A binder for this bacterial nucleotidyltransferase domain-containing protein faces a mixed chemical problem. The site sets exposed aromatic rings and prolines beside acidic side chains, so a partner must cover greasy surface without stranding charges away from water. The structures and binding effects described here are model predictions, and experiments might show something different.

The target sequence is MAFQLEKITALAELYGTTRLYLFGSALDNPDEARDIDLACDGISGWKLYELAARLENELNIPFDVVPLSPPNKFTRLIEQRGRRLL

The starting design, a 93-residue minibinder, is QRRLRLRLIYLGPPDADKVVFVRARTPNGVYEVAGVGDPELASAFLSEEVRAEYGVDPTLEVEEIPASQVSPAVLRVMRRAAERARERARALQ

Here is the predicted structure of the unmutated complex.
Amino acid sequence: MAFQLEKITALAELYGTTRLYLFGSALDNPDEARDIDLACDGISGWKLYELAARLENELNIPFDVVPLSPPNKFTRLIEQRGRRLL
Amino acid sequence: QRRLRLRLIYLGPPDADKVVFVRARTPNGVYEVAGVGDPELASAFLSEEVRAEYGVDPTLEVEEIPASQVSPAVLRVMRRAAERARERARALQ
């Protein structure tokens, strides 16, 4: 997990991400997680999907990536309870 | 100084065959989103979100391209993201 988090963060930075959070089941139950949920800021919606596809290809596990902007109740919960990676 | 640039994810049918880019122009900045779905539904959803969050009426620009022009890996991710966003929007009600 720790090595994967460094790779995840490095790839997200390469795509222009300015803030990155891990949330969802990978945070709560890492051994049982079937996908990895990330929240990103700083990149366009197109690049958000390209980043998720690149991560899935590199790490061979599904990634779901959501934007942190515009802020809403869901993004505020992620910022409150998620693990900041960037 | 610099205008704040925000990115929005819209919701659409997960089996849509088009990729949609929507830009919402406001006095406070430009909001961009790309996703899979119906451009009219995405535009209505984005207008309501911008109005609810920022209290302004956006001007919308919509561009769509066939899903066949997008790599299968990116399209799969976009469709999954649209489905997940729809589920989360219902939960937030």

Mutations are always in the binder, and the target's residues are marked as such. Each variant is made from the working design, the best so far, and compared with it.

What does R7Y/E32M/R84T do? R7 grazes the target loop around P70, E32 has no steady partner, and R84 forms salt bridges with target D35, D37 and D64. Predicted affinity falls, and the model cannot place the binder reliably. Removing a positive charge from three aspartates is a plausible cause, though the three mutations cannot be separated.

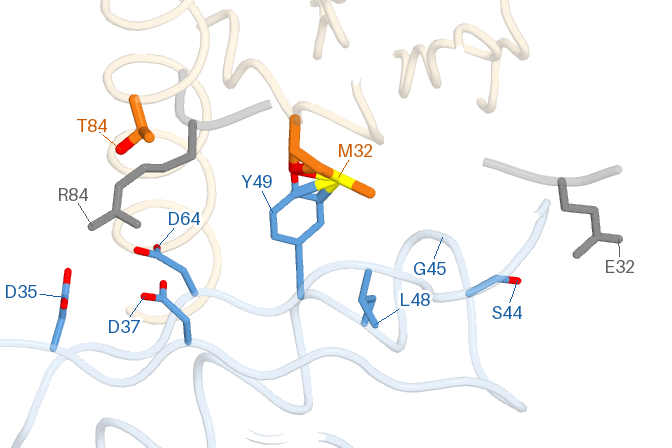
R84T and E32M near target D35, D37, D64 and G45, with old side chains gray, new ones orange and target residues blue. Each close-up shows one of several predicted models, with close polar atoms joined by dashes; the text goes by what most predictions agree on, which may be fewer bonds.

How does L8P/V77A/A81S fare? L8 makes no lasting contact, while in the second helix V77 lies against target Y49, A52 and A53, and A81 against target Y49. The combination is predicted to be advantageous and becomes the working design. All three new residues touch target Y49. R88 gains target F23 and a salt bridge to target D64, which R80 and R84 give up. A smaller residue at 77 may let the helix settle differently, but the credit belongs to the set.

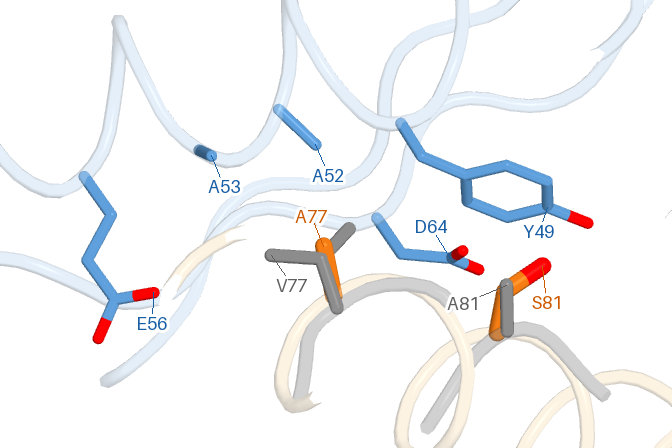
V77A and A81S beside target Y49, A52 and A53.

What follows from I9G/F45Y/Y54Q? Loop residue I9 and first-helix residue F45 have no steady target contact, and Y54 only brushes target P70. Predicted affinity rises sharply, and all three are carried forward. None of the new residues makes a steady contact, but the binder shifts: P8 reaches target F74, Y31 target S69 and A34 target G45, while V19 leaves target W46. The benefit seems indirect, perhaps arising from how the binder's loop and helix sit.

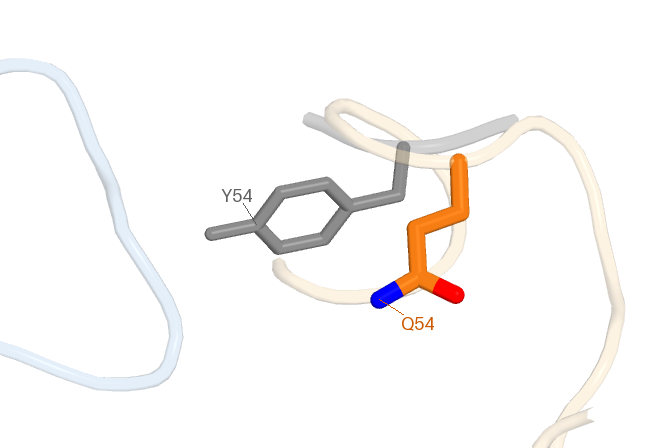
Y54Q, with the old binder laid onto the new pose and no target residue near enough to draw.

What about E53M/V70M/R84H? E53 pairs with target R76, V70 rests on target W46, and R84 bridges target D35 and D37. This variant is far less likely to bind, by the model, and has no dependable pose. Methionine and a mostly neutral histidine would poorly replace two charged partners, and extra length at 70 might crowd the tryptophan.

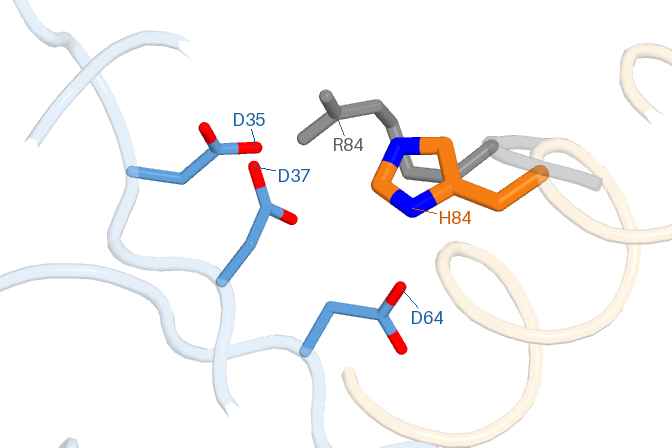
R84H beside target D35, D37 and D64.

What happens with R84K alone? The arginine bridges target D35 and D37 and lies against target D64. Predicted affinity falls. Lysine keeps all those contacts, and V19 even regains target W46, so the contacts do not explain the loss. Arginine's flat guanidinium group offers more hydrogen bonds than lysine's amine, which may suit clustered carboxylates better.

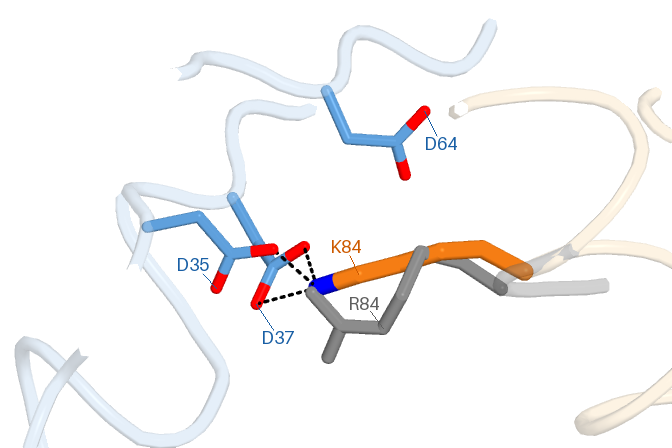
R84K among target D35, D37 and D64.

Where does P14G/F21H/A52R lead? F21, on the first strand, sits against target W46, whereas P14 and A52 have no regular target partner. The set is predicted to be severely damaging. H21 still meets the tryptophan and the other two remain unengaged, but P8 loses target F74, A34 loses target G45 and E49 stops leaning on target N72. A more polar ring or a looser loop could be responsible.

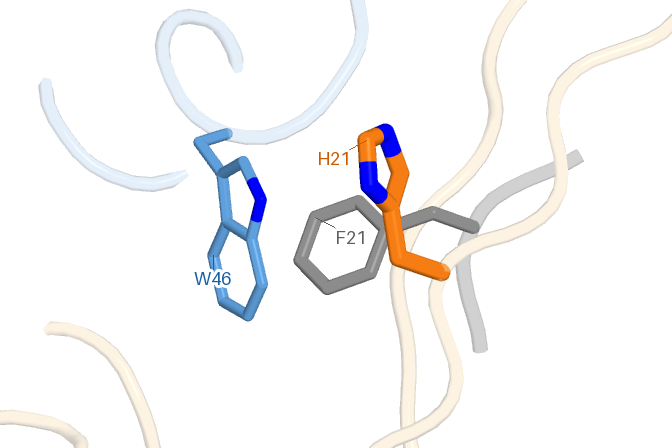
F21H against target W46.

What is the effect of V50I? This valine in the first helix has no steady contact with the target. Predicted affinity rises, and the mutation joins the working design. I50 now packs against target P70, and V19 returns to target W46. One extra carbon apparently spans the gap to the proline ring, burying nonpolar surface.

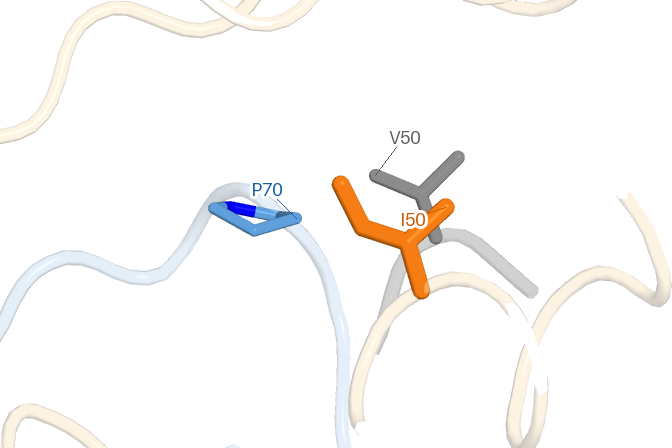
V50I beside target P70.

How does the model judge Y31R/E49D/E53F? Y31 covers target S69, P70 and P71, and E49 hydrogen-bonds to target N72. E53 lies along target P71 and N72 and pairs with target R76. Predicted affinity falls steeply. R31 keeps only target P70, D49 keeps its hydrogen bond but loses its packing, and F53 touches more residues but cannot form a salt bridge. Hydrogen bonds from E32 and S81 to the target backbone also vanish. Added bulk seems a poor substitute for matched chemistry along this loop.

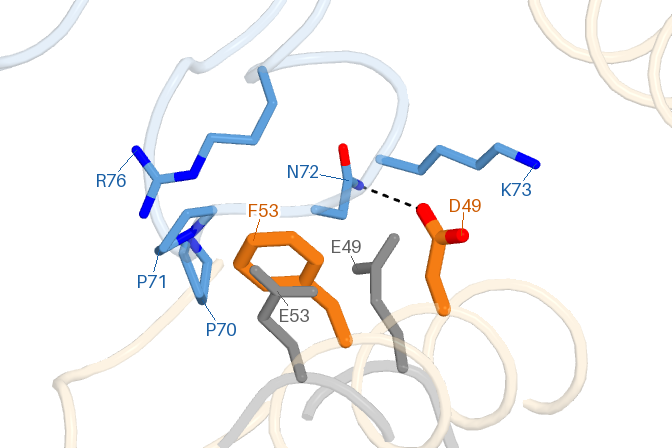
E53F and E49D along target P70, P71, N72, K73 and R76.

What comes of E49A/S81G/R88K? E49 bonds to target N72, and S81 touches target Y49 and bonds to the backbone of target V65. R88 lies on target F23 and F74 while bridging target D37 and D64. The variant is less likely to bind, by the model. A49 touches target P70 instead, G81 scarcely reaches target D64, and K88 retains only target F74. The lost polar links probably contribute, and glycine may also weaken the helix.

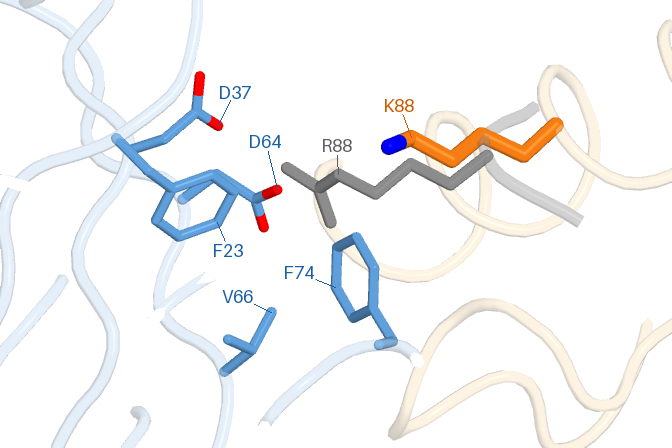
R88K near target F23, D37, D64 and F74.

What does M78L/R80K/L92Q bring? M78 packs against target W46 and Y49, and L92 skims target F74 and L77. R80 bridges target E56, rests on target P62 and bonds to the backbone of target F63. The set is predicted to be heavily damaging, and no credible complex emerges. Branched leucine may fit the two rings less well than flexible methionine, and lysine may be unable to do all of arginine's jobs.

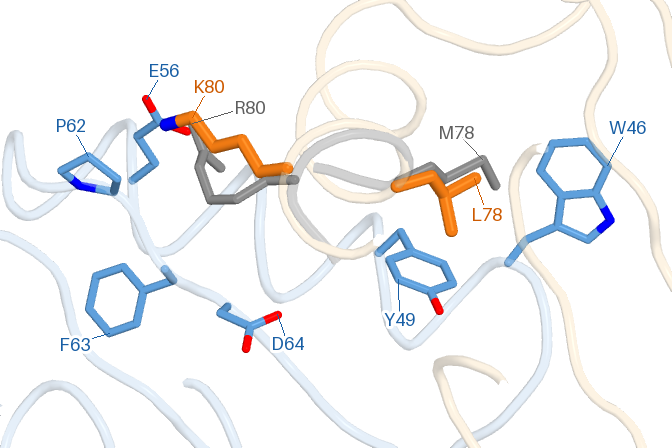
R80K and M78L laid onto the earlier design's pose, near target W46, Y49, E56 and F63.

How does F21I/E53K/V74R compare? F21 contacts target W46, E53 pairs with target R76, and V74 touches target E50. Predicted affinity falls a long way. I21 stays on the tryptophan, and R74 adds both target W46 and Y49 and a salt bridge to target E50. However, K53 hardly touches the target, and E49 loses its bond to target N72. Putting a positive charge near target R76 may cost more than the new bridge earns.

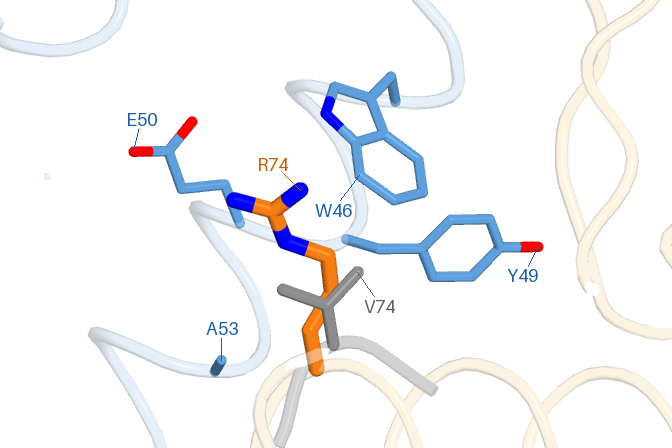
V74R beside target W46, Y49, E50 and A53.

What results from A73I/R80K/R88E? A73 just reaches target A53, R80 engages target E56, P62 and F63, and R88 spans target F23, F74, D37 and D64. Binding becomes much less likely, by the model. I73 settles against target A53, but K80 keeps only its salt bridge and E88 has no steady contact. R7 picks up target D64, while S81 loses its hold. A glutamate is probably repelled by the aspartates that attract arginine.

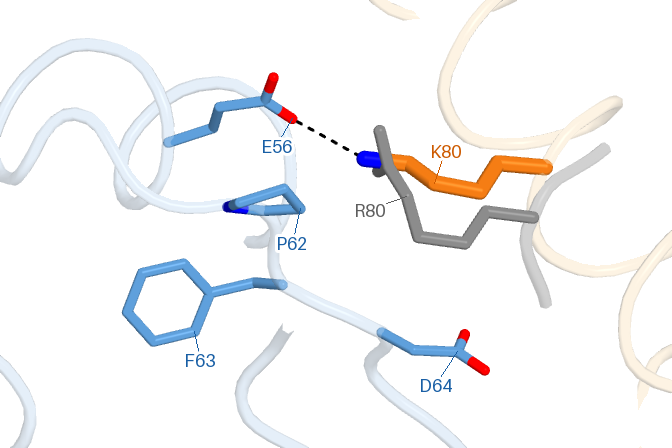
R80K near target E56, P62, F63 and D64.

What does Q54V do by itself? The glutamine, in the first helix, only grazes target P70 and P71. The mutation is predicted to be strongly damaging. V54 has no steady contact, and three links elsewhere disappear: Y31 with target S69, E32 with target G45, and I50 with target P70. Valine branches close to the backbone and suits helices less well than glutamine, so it may disturb the helix that presents I50.

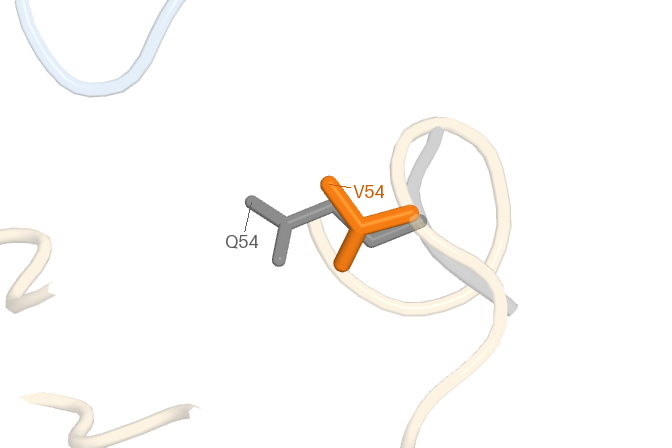
Q54V, with the old binder laid onto the new pose and no target residue within drawing range.

And F21V on its own? The phenylalanine lies against target W46. The change is predicted to be tolerated, with affinity about level, and the working design keeps F21. V21 still touches the tryptophan, V74 joins it there, and E32 packs against target G45. An aromatic ring therefore seems unnecessary at 21, which suggests that the accompanying mutations matter in the F21I variant.

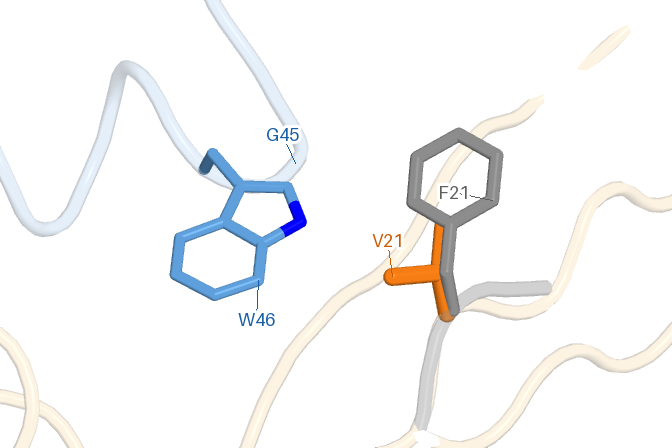
F21V beside target G45 and W46.

What is the outcome of E53A/R76Y/M78L? Binder E53 pairs with target R76, binder R76 pairs with target E56, and M78 contacts target W46 and Y49. Predicted affinity falls drastically, leaving the binder without a trustworthy placement. Losing two salt bridges is a reasonable explanation, although M78L again travels with other changes and its share is unknown.

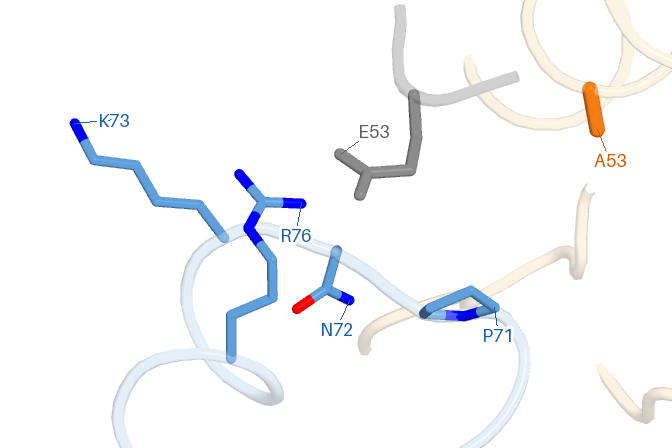
E53A laid onto the earlier design's pose, near target P71, N72, K73 and R76.

How does V19W/A73E/V74Y turn out? V19 touches target W46, A73 brushes target A53, and V74 rests on target E50. The model finds this variant much less likely to bind and settles on no convincing pose. Two large rings may overfill spaces that valines occupy, and E73 would bring negative charge toward an acidic helix face.

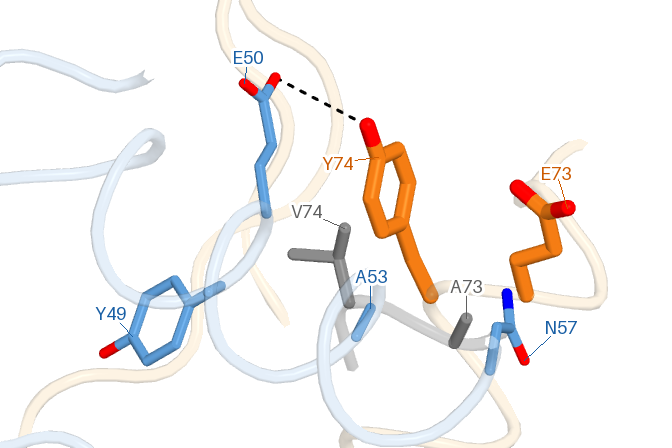
V74Y and A73E facing target Y49, E50, A53 and N57.

What happens with V19Q/E53A/A77K? V19 lies on target W46, E53 pairs with target R76, and A77 sits against target Y49. The combination is predicted to be very damaging, and its binding geometry is uncertain. It removes a salt bridge, puts a polar group by the tryptophan and brings a long charged chain into a snug spot, any of which could be the cause.

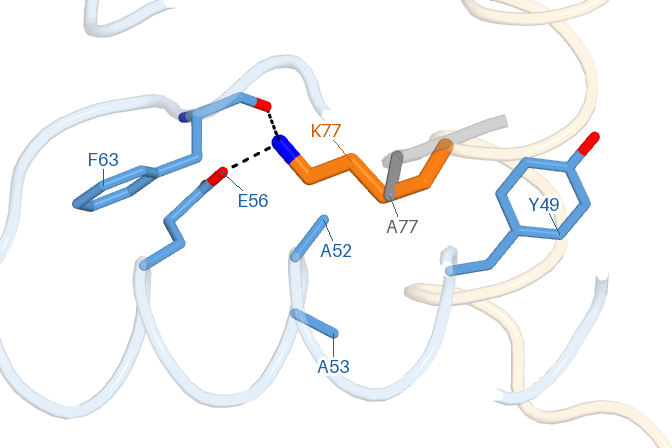
A77K facing target Y49, A52, A53 and E56.

The best design overall carries L8P/I9G/F45Y/V50I/Y54Q/V77A/A81S. Its modelled interface is confident, and its predicted affinity is far above that of the start.

Its sequence is QRRLRLRPGYLGPPDADKVVFVRARTPNGVYEVAGVGDPELASAYLSEEIRAEQGVDPTLEVEEIPASQVSPAVLRAMRRSAERARERARALQ

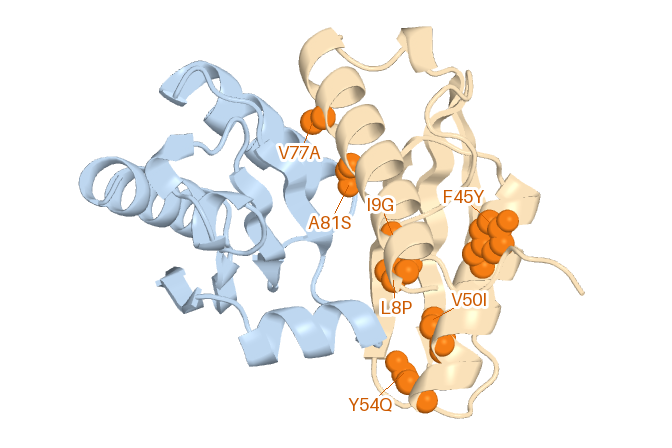
The final complex, with the target pale blue, the binder pale orange and side chains that differ from the start as orange spheres.

The predictions favor a binder that surrounds target W46 and Y49 with nonpolar side chains, here V19, F21, I65, V70 and M78, with small residues at 77 and 81. Valine serves as well as phenylalanine at 21. Along the target loop from S69 to N72, they favor Y31 and I50 against the prolines and E49 for a hydrogen bond, with E53 paired to target R76. The target's acidic residues are best met by arginines: binder R76 and R80 for target E56, and R84 and R88 for target D35, D37 and D64.

The clearest things to avoid, each tested alone, are lysine for arginine at 84 and valine for glutamine at 54. Combined mutations also argue, less directly, against bulky residues at 19, 74 and 77, against removing the negative charge at 53, and against giving up the arginines at 80 and 88.